# Fitting a nanobody to a DUF7448 domain

A protein surface that mixes oily side chains with charged ones poses a chemical problem: a binder must cover the oily parts without stripping water from polar groups and leaving them unpartnered. The target here, a DUF7448 domain-containing protein from metagenomes, offers such a surface across its strands and neighbouring loops.

Target sequence, possibly one domain of the protein: MDDIRIEVLKGKIITEILGKVGGSMMIFKTENYKIYRLYHYQDRCEHVYILDIVGNLDDLLDSPILLVEEVISKDKPEDPTIPEPEFPDDSQTWTFYKFSTIKGSVTVRWFGSSNGYYGEQVDFCELFSC

Starting nanobody: QVQLVESGGSLVQPGGSLRLSCAASGRISSNYYYGWFRQAPGKEREFVAAINWSDGSTNYADSAKGRFTLSRDNTKNTVYLQMNSLKPDDTAVYYCAAAGLDDFTDYRDLYDYWGQGTQVTVSS

The predicted pose of the binder on its target:
Amino acid sequence: MDDIRIEVLKGKIITEILGKVGGSMMIFKTENYKIYRLYHYQDRCEHVYILDIVGNLDDLLDSPILLVEEVISKDKPEDPTIPEPEFPDDSQTWTFYKFSTIKGSVTVRWFGSSNGYYGEQVDFCELFSC
Amino acid sequence: QVQLVESGGSLVQPGGSLRLSCAASGRISSNYYYGWFRQAPGKEREFVAAINWSDGSTNYADSAKGRFTLSRDNTKNTVYLQMNSLKPDDTAVYYCAAAGLDDFTDYRDLYDYWGQGTQVTVSS
């Protein structure tokens, strides 16, 4: 059994999403009451947070997730709609998640930065699973 | 594993005051948030207040602001909820809860440790 990955959300029906621009986590609650979290396991001086959210999160609710994509880059993507990050540094990681249902698509764009000595990744887990 | 025991629930008159206690035992973490929730008959369990154990920062529901105060006692591993100006609408079972959170401290589904509850009744 492999590590849990965000693609496990594909086919799930999400009934509640918590998360905001500038926040450090995003929570997905499924119809069968499982809870999943996007977050960063903090080490020291890195900054990892939600830079922006494109689309309406309500479009992901109460319909099966049809698409889950993760794109990771060390360079800022060429997209003028991406806001300038608050904590630029020598090392940067851009982690973008795209989710779709029949109601629409949402892109959650994370930014991570450090002096190069700390992790800048976005982590995913299931809360309270047995 | 954390064990939580609430106490201090009582019958009080409107306008009265009451102090609830939540004693924590077991694997206590300084990174935990400790929250108070309440459930009136026929209603969903709702957020009242939460406190960060390490720095004492607090978050209150709108219904509690200005009337209820959270505090902690490190030497007794105890969280207190001081409730003033009590109203009949405050009648509920009050539950203490704990979780390792850094946001969304008012979201009950993120709390994984719960006490058994203590009854508060405000009679008209």
């Amino acid at each position: 059994m492999d590590d849990i990955r965000i693609e496990v959300l594909k086919g799930k029906i999400i009934t509640e999403i918590l998360g905001k621009v500038g926040g450090s986590m995003m929570i997905f609650k499924t119809e069968n009451y499982k809870i999943y979290r996007l977050y960063h396991y903090q080490d020291r001086c890195e900054h990892v947070y939600i830079l922006d959210i494109v689309g309406n999160l309500d479009d992901l609710l109460d319909s099966p997730i049809l698409l889950v994509e993760e794109v990771i880059s060390k360079d800022k993507p060429e997209d003028p709609t991406i806001p300038e990050p608050e904590f630029p540094d020598d090392s940067q990681t851009w982690t973008f998640y795209k989710f779709s249902t029949i109601k629409g698509s949402v892109t959650v764009r994370w930014f991570g930065s450090s002096n190069g000595y700390y992790g800048e990744q976005v982590d995913f887990c299931e809360l309270f699973s047995c | 594993q954390v064990q939580l025991v609430e106490s201090g629930g009582s019958l009080v008159q409107p306008g009265g005051s009451l102090r609830l206690s939540c004693a924590a035992s077991g694997r206590i973490s300084s990174n935990y948030y400790y929250g108070w929730f309440r459930q009136a008959p026929g209603k969903e369990r709702e957020f009242v207040a939460a406190i960060n154990w390490s720095d004492g920062s607090t978050n209150y529901a709108d219904s509690a602001k200005g009337r209820f105060t959270l505090s902690r006692d490190n030497t007794k591993n105890t969280v207190y909820l001081q409730m003033n100006s009590l109203k009949p609408d405050d009648t509920a079972v009050y539950y203490c809860a704990a979780a390792g959170l850094d946001d969304f401290t008012d979201y009950r589904d993120l709390y994984d440790y719960w006490g058994q509850g203590t009854q508060v009744t405000v009679s008209s």

All structures and outcomes here are computed predictions about the binding interface, and none is a measurement. Residues are numbered sequentially along each chain, not by an antibody scheme. Each round mutates the best design so far, called the template, and is compared with it.

## The middle of the CDR3 loop

How is the thermodynamic favourability of binding affected by mutating the binder's aspartate 102 to methionine and aspartate 103 to glutamate?

It is predicted to go up. The starting nanobody cannot be placed reliably on the target, whereas this variant can. Its Glu103 lies against the target's Gly23, Ser24 and Met25, hydrogen bonding to both the backbone and side chain of Ser24, while its Met102 only grazes Met25. Glutamate's extra reach may help, though the mutations arrive together and neither can take sole credit. Both enter the template.

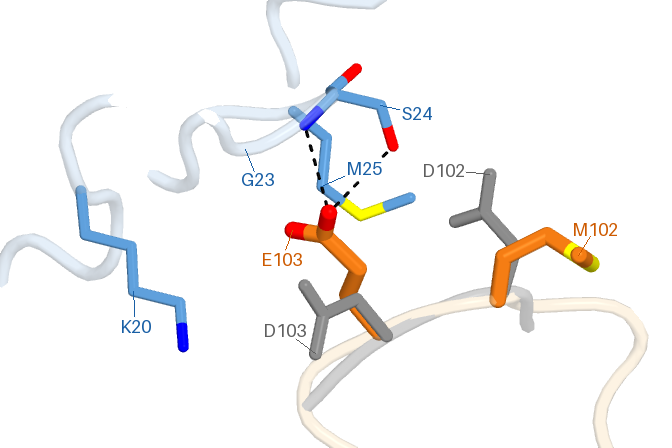
Aspartate 102 to methionine and aspartate 103 to glutamate, with old side chains gray, new ones orange, and target Lys20, Gly23, Ser24 and Met25 blue. Throughout, dashed lines are the polar contacts of just the one model drawn; some don't hold up in repeat predictions, and the text doesn't count them.

Should I prioritize tyrosine 107 to tryptophan when choosing which binders to make?

No, predicted binding falls sharply. The template's Tyr107 rests against the target's Glu16 and Leu18 and hydrogen bonds to Glu16. With tryptophan, no dependable binding arrangement emerges, perhaps because the double ring is too bulky here. The template stands.

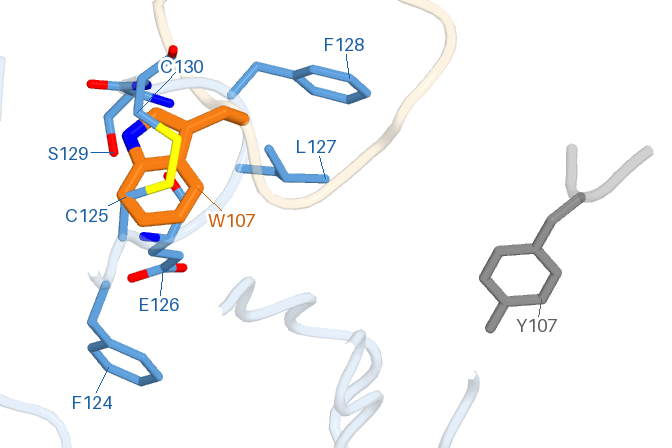
Tyrosine 107 to tryptophan, laid onto the template's pose, with target residues Phe124 through Cys130.

What does phenylalanine 104 to leucine do to the interaction with the target?

It loosens the modelled interaction greatly. The binder's Phe104 covers a largely nonpolar patch formed by the target's Leu18, Gly19, Met25 and Ile27, and the leucine variant has no trustworthy placement. Leucine is oily too, so the patch seems to need the breadth of a ring. Phe104 stays.

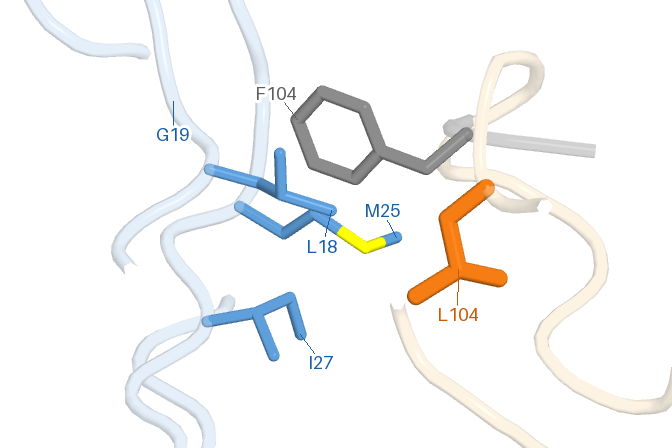
Phenylalanine 104 to leucine, beside target Leu18, Gly19, Met25 and Ile27.

## The end of CDR3 and its neighbours along the loop

Is the version with tyrosine 111 to tryptophan a better binder than the template?

No, it is predicted to be a far poorer one. The binder's Tyr111 merely brushes the target's Phe128, yet replacing it leaves the whole complex uncertain. So light a contact does not explain so large a loss. The mutation is dropped.

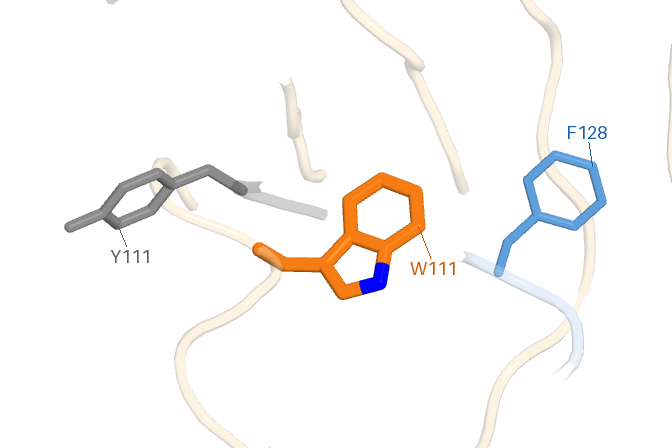
Tyrosine 111 to tryptophan, with target Phe128.

Is the variant with glutamate 103 to glutamine and aspartate 112 to threonine going to bind the target worse?

Yes, much worse in the prediction. In the template, Glu103 hydrogen bonds to the target's Ser24 and Asp112 leans on the target's Phe128. The variant finds no convincing position and is set aside. Each mutation removes a negative charge, and glutamine generally accepts hydrogen bonds less strongly than glutamate, but either change could be responsible.

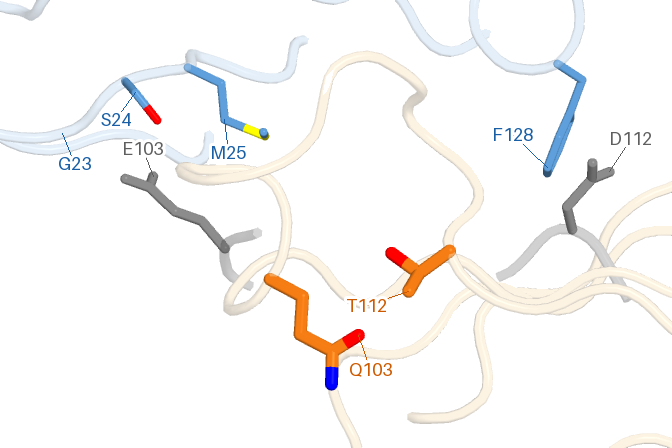
Glutamate 103 to glutamine and aspartate 112 to threonine, with target Gly23, Ser24, Met25 and Phe128.

What happens to the favourability of binding with glutamate 103 to arginine and aspartate 112 to leucine?

Computed favourability drops steeply. A long, positive side chain replaces the acid beside the target's Ser24, an oily one replaces the acid beside its Phe128, and no reliable complex results. Arginine's side chain cannot accept hydrogen bonds as glutamate's does, a plausible cause that this pair cannot isolate. Neither mutation is kept.

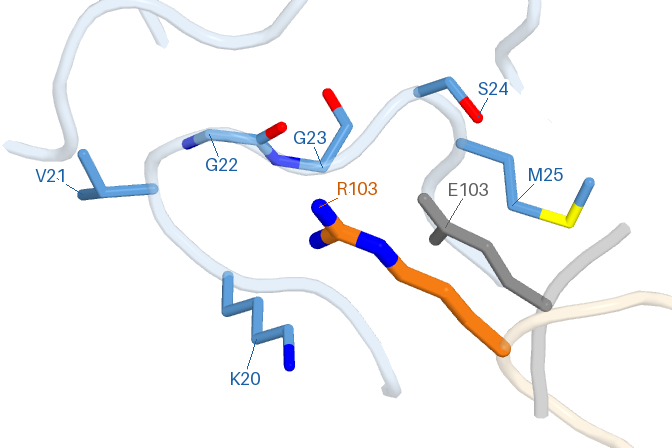
Glutamate 103 to arginine, laid onto the template's pose, with target residues Lys20 through Met25.

Does glutamate 103 to glutamine, combined with tyrosine 111 to phenylalanine, deserve priority?

No, binding is expected to fall a long way. The binder loses a charge beside the target's Ser24 and a hydroxyl from the ring that skims the target's Phe128, and its placement becomes unclear. Both mutations roughly preserve shape, which suggests that polar chemistry matters in at least one of these places. The template is unchanged.

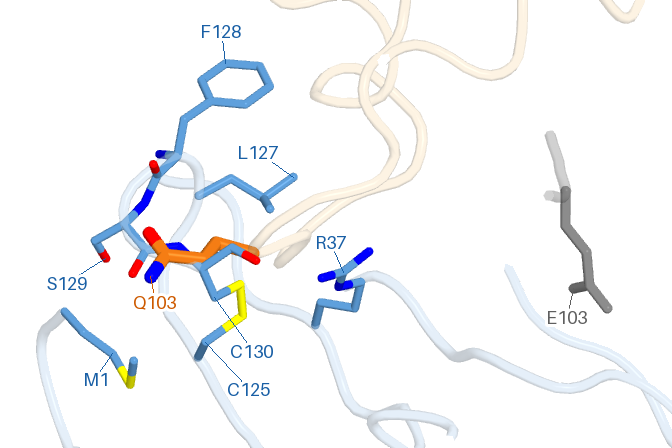
Glutamate 103 to glutamine, laid onto the template's pose, with target residues including Arg37, Leu127 and Phe128.

What does tyrosine 107 to leucine do to the interaction?

It loosens it severely, according to the prediction. Leucine might seem a natural partner for the target's Leu18, but the tyrosine's contacts with Leu18 and Glu16 give way to an unresolved complex. Taken with the tryptophan result, this hints that binder position 107 prefers a flat, somewhat polar ring of modest size. Leucine is not adopted.

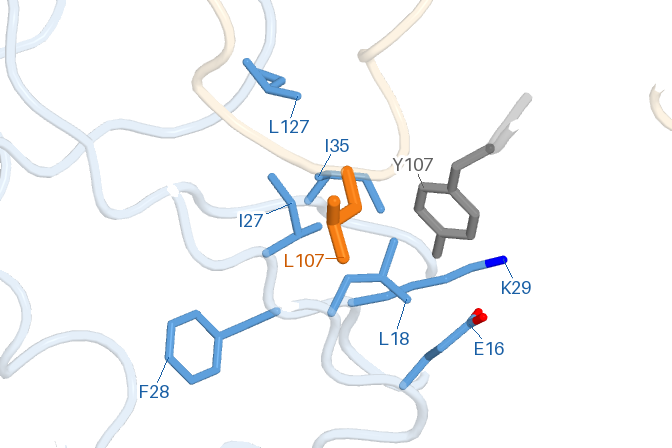
Tyrosine 107 to leucine, laid onto the template's pose, with target residues including Glu16, Leu18, Ile27 and Lys29.

Does tyrosine 111 to isoleucine give a better binder than the template?

No, the modelled binder is much poorer and cannot be positioned with confidence. Again, the faint touch between its Tyr111 and the target's Phe128 offers little explanation. The tyrosine may instead support the shape of CDR3, since every variant that replaces it fares badly. It remains in the template.

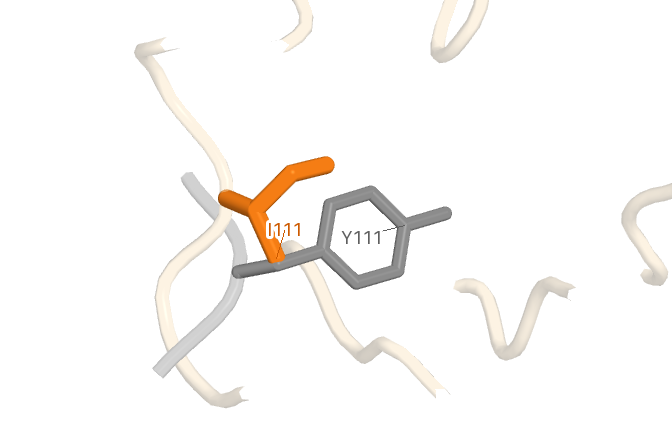
Tyrosine 111 to isoleucine, with no target residue near enough to draw.

Will the variant with aspartate 112 to glutamate bind the target worse?

No, it is predicted to bind better, and it becomes the template. The binder's residue 112 sits against the target's Phe128 both before and after, so no new partner accounts for the gain. Glutamate keeps the charge and adds a methylene group, which may fit more comfortably against the ring while the carboxylate stays in water.

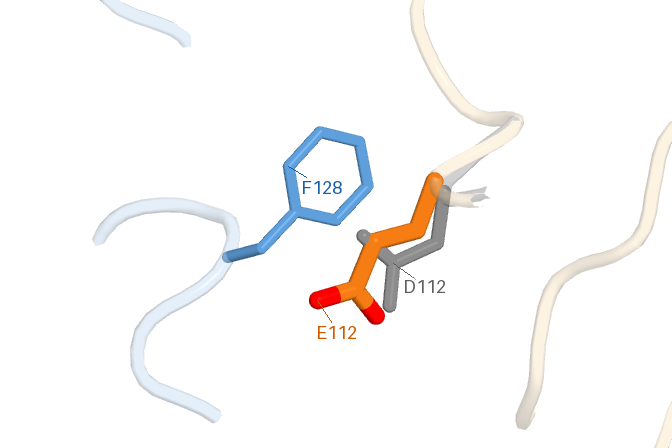
Aspartate 112 to glutamate, beside target Phe128.

How does the favourability of binding respond to phenylalanine 104 to valine together with tyrosine 107 to histidine?

It goes far down in the prediction. Both original binder rings touch the target's Leu18, with Phe104 extending over Met25 and Ile27, and the variant has no credible docking arrangement. Valine is suspect because leucine at 104 was already costly, but this round cannot separate its effect from histidine's. The pair is discarded.

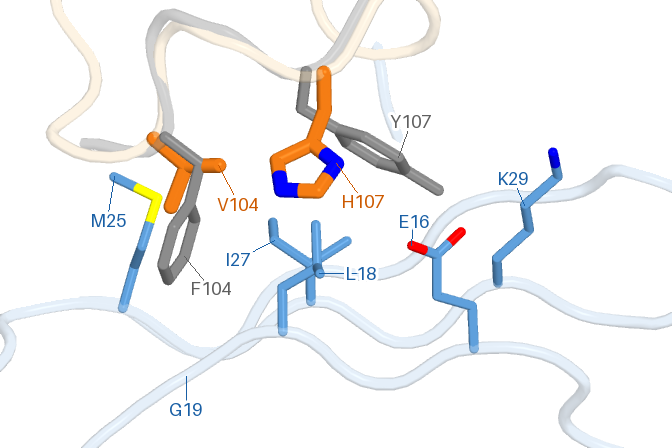
Phenylalanine 104 to valine and tyrosine 107 to histidine, with target residues including Glu16, Leu18, Met25 and Ile27.

## CDR1 and the length of CDR3

Should I move asparagine 31 to arginine up the queue of binders to make?

There is no particular reason to, as predicted binding is about the same. The binder's Asn31, in CDR1, has no consistent partner on the target, while arginine reaches the target's Tyr41 and hydrogen bonds to it. That bond may only repay the cost of displacing water and restraining a flexible side chain. The template keeps Asn31.

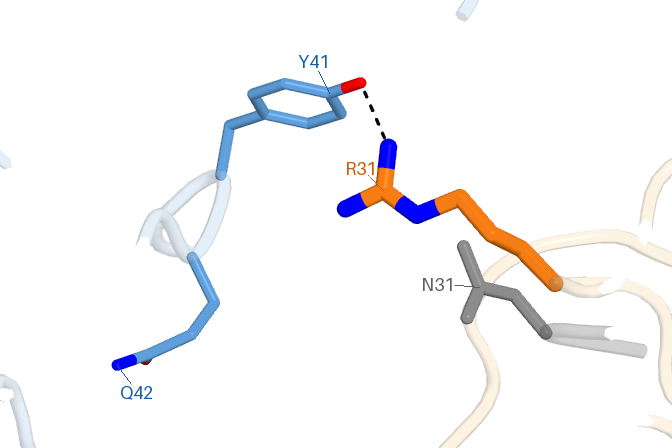
Asparagine 31 to arginine, with target Tyr41 and Gln42.

What effect does arginine 108 to lysine have on the interaction?

Nothing notable: the modelled interaction holds. Neither side chain makes lasting contact with the target from this CDR3 position, and both are positive, so the target probably encounters much the same surface. Arg108 stays.

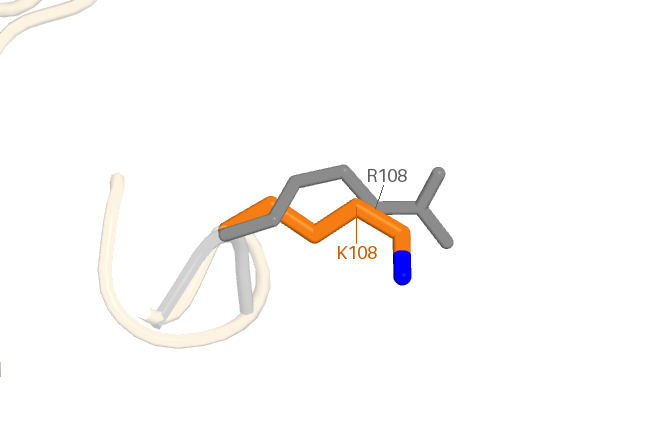
Arginine 108 to lysine, with no target residue within drawing range.

Is the version with glycine 100 to tryptophan and glutamate 112 to phenylalanine the better binder?

No, it is computed to be far poorer and is not kept. The binder's Gly100 lightly touches the target's Arg37, whereas Trp100 finds no stable partner. Phe112 meets the target's Phe128, as glutamate did. Elsewhere, the binder's Asp109 now lies close to the target's Glu16, and repulsion between these acids may contribute to the loss. Neither mutation can be blamed separately.

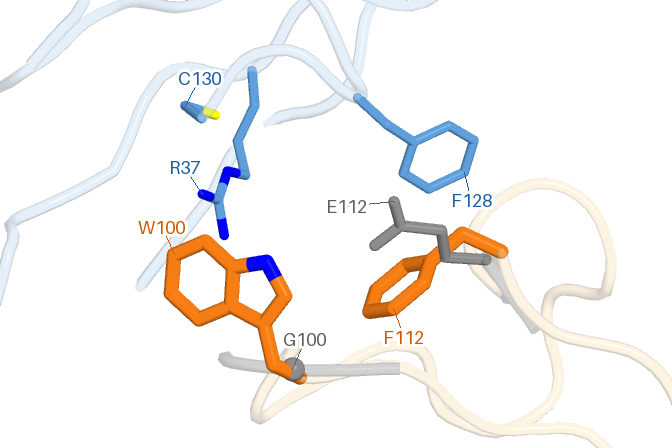
Glycine 100 to tryptophan and glutamate 112 to phenylalanine, with target Arg37, Phe128 and Cys130.

Is the variant with methionine 102 to glycine and tyrosine 107 to histidine going to bind worse?

No, it is expected to bind better, and both mutations join the template. The binder's Gly102 grazes the target's Met25 as methionine did. His107 still rests on the target's Leu18 but gives up the contacts with Glu16, so that hydrogen bond appears dispensable. Meanwhile the binder's Leu110 settles against the target's Ile35. A flexible glycine and a smaller ring may let the loop reseat, though their shares are unknown. Histidine's acceptance here also points toward valine as the trouble in the earlier pairing.

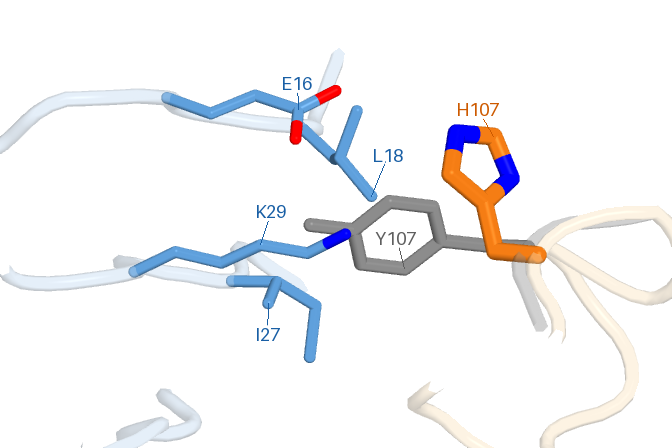
Tyrosine 107 to histidine, with target Glu16, Leu18, Ile27 and Lys29.

On this template, how does asparagine 31 to arginine affect the favourability of binding?

The prediction leaves it essentially unaffected. The binder's Asn31 still lacks a regular contact, and arginine now hydrogen bonds to the backbone of the target's Gln42. A partner that changes between templates suggests an opportunistic bond of little value. The mutation is not carried forward.

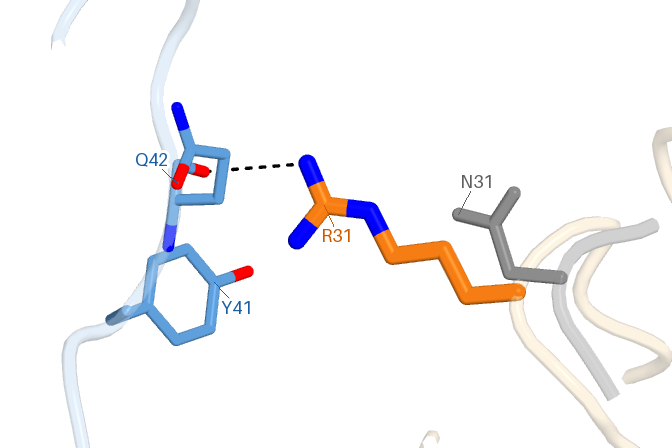
Asparagine 31 to arginine, shown near target Tyr41 and Gln42.

Is glycine 100 to glutamate worth prioritizing?

Not especially, since computed binding hardly changes. In this template Gly100 has no persistent target contact, while Glu100 gains a backbone hydrogen bond with the target's Arg37. However, the binder's Leu101 loses its contacts with the target's Met25 and Arg37, and its Glu103 loses the bond to the Ser24 side chain. Gain and losses seem to cancel, and Gly100 stays.

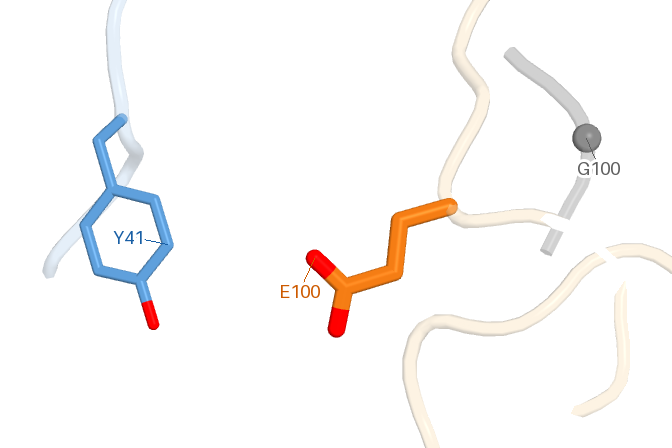
Glycine 100 to glutamate, with the template laid onto the variant's pose and target Tyr41 drawn.

What does arginine 108 to lysine do to the interaction in this background?

The interaction is predicted to hold about level. As before, neither binder side chain engages the target steadily and the charge is conserved, which probably explains the indifference. The template keeps arginine.

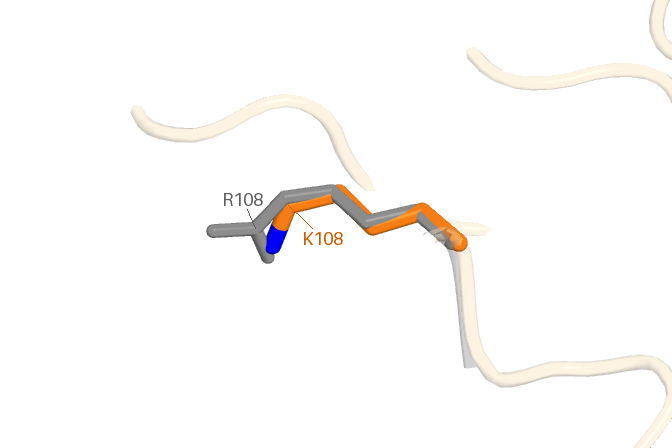
Arginine 108 to lysine, with no target residue close enough to show.

## The assembled interface

The best design overall is: QVQLVESGGSLVQPGGSLRLSCAASGRISSNYYYGWFRQAPGKEREFVAAINWSDGSTNYADSAKGRFTLSRDNTKNTVYLQMNSLKPDDTAVYYCAAAGLGEFTDHRDLYEYWGQGTQVTVSS

Relative to the start, it carries aspartate 102 to glycine, aspartate 103 to glutamate, tyrosine 107 to histidine and aspartate 112 to glutamate. It is predicted to bind far better than the starting nanobody, although confidence in its modelled interface is only moderate.

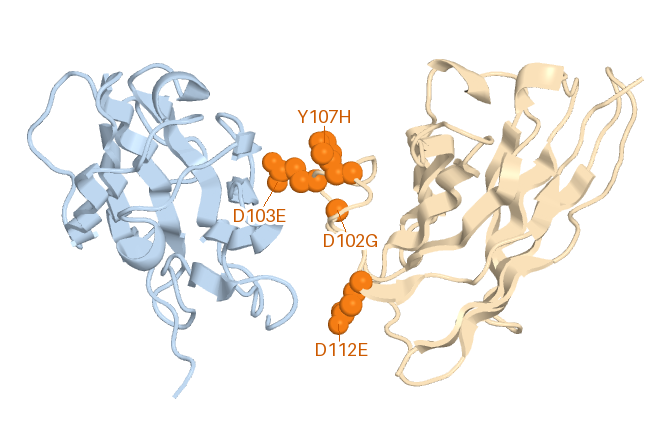
The final complex, with the target pale blue, the binder pale orange and the side chains that differ from the start as orange spheres.

## What this surface wants from a binder

The predictions favor an interface carried by CDR3, with a nonpolar centre. The binder's Phe104 spreads over the target's Leu18, Met25 and Ile27. Around it, the binder's Leu101 lies on Met25 and Arg37, and its Leu110 on Ile27 and Ile35. Binder position 107 suits a modest ring against Leu18, either tyrosine or, alongside glycine at 102, histidine.

Around that centre, the predictions favor acids on the binder: glutamate at 103 to hydrogen bond with the target's Ser24, and glutamate over aspartate at 112, against the target's Phe128. The binder's Asp109 forms a salt bridge with the target's Lys29 and touches Ile35. The case for Glu103 rests on paired mutations, and that for positions 101, 109 and 110 on modelled contacts alone.

The predictions argue against shrinking the binder's Phe104, placing tryptophan or leucine at 107, replacing Tyr111 despite its slight contact, and adding bulky aromatics at 100 and 112 together. Every variant that gives up the acid at 103 or 112 also fares badly, though always with a second mutation present. Arginine at 31, glutamate at 100 and lysine at 108 are tolerated but bring no expected gain, even where they add a hydrogen bond.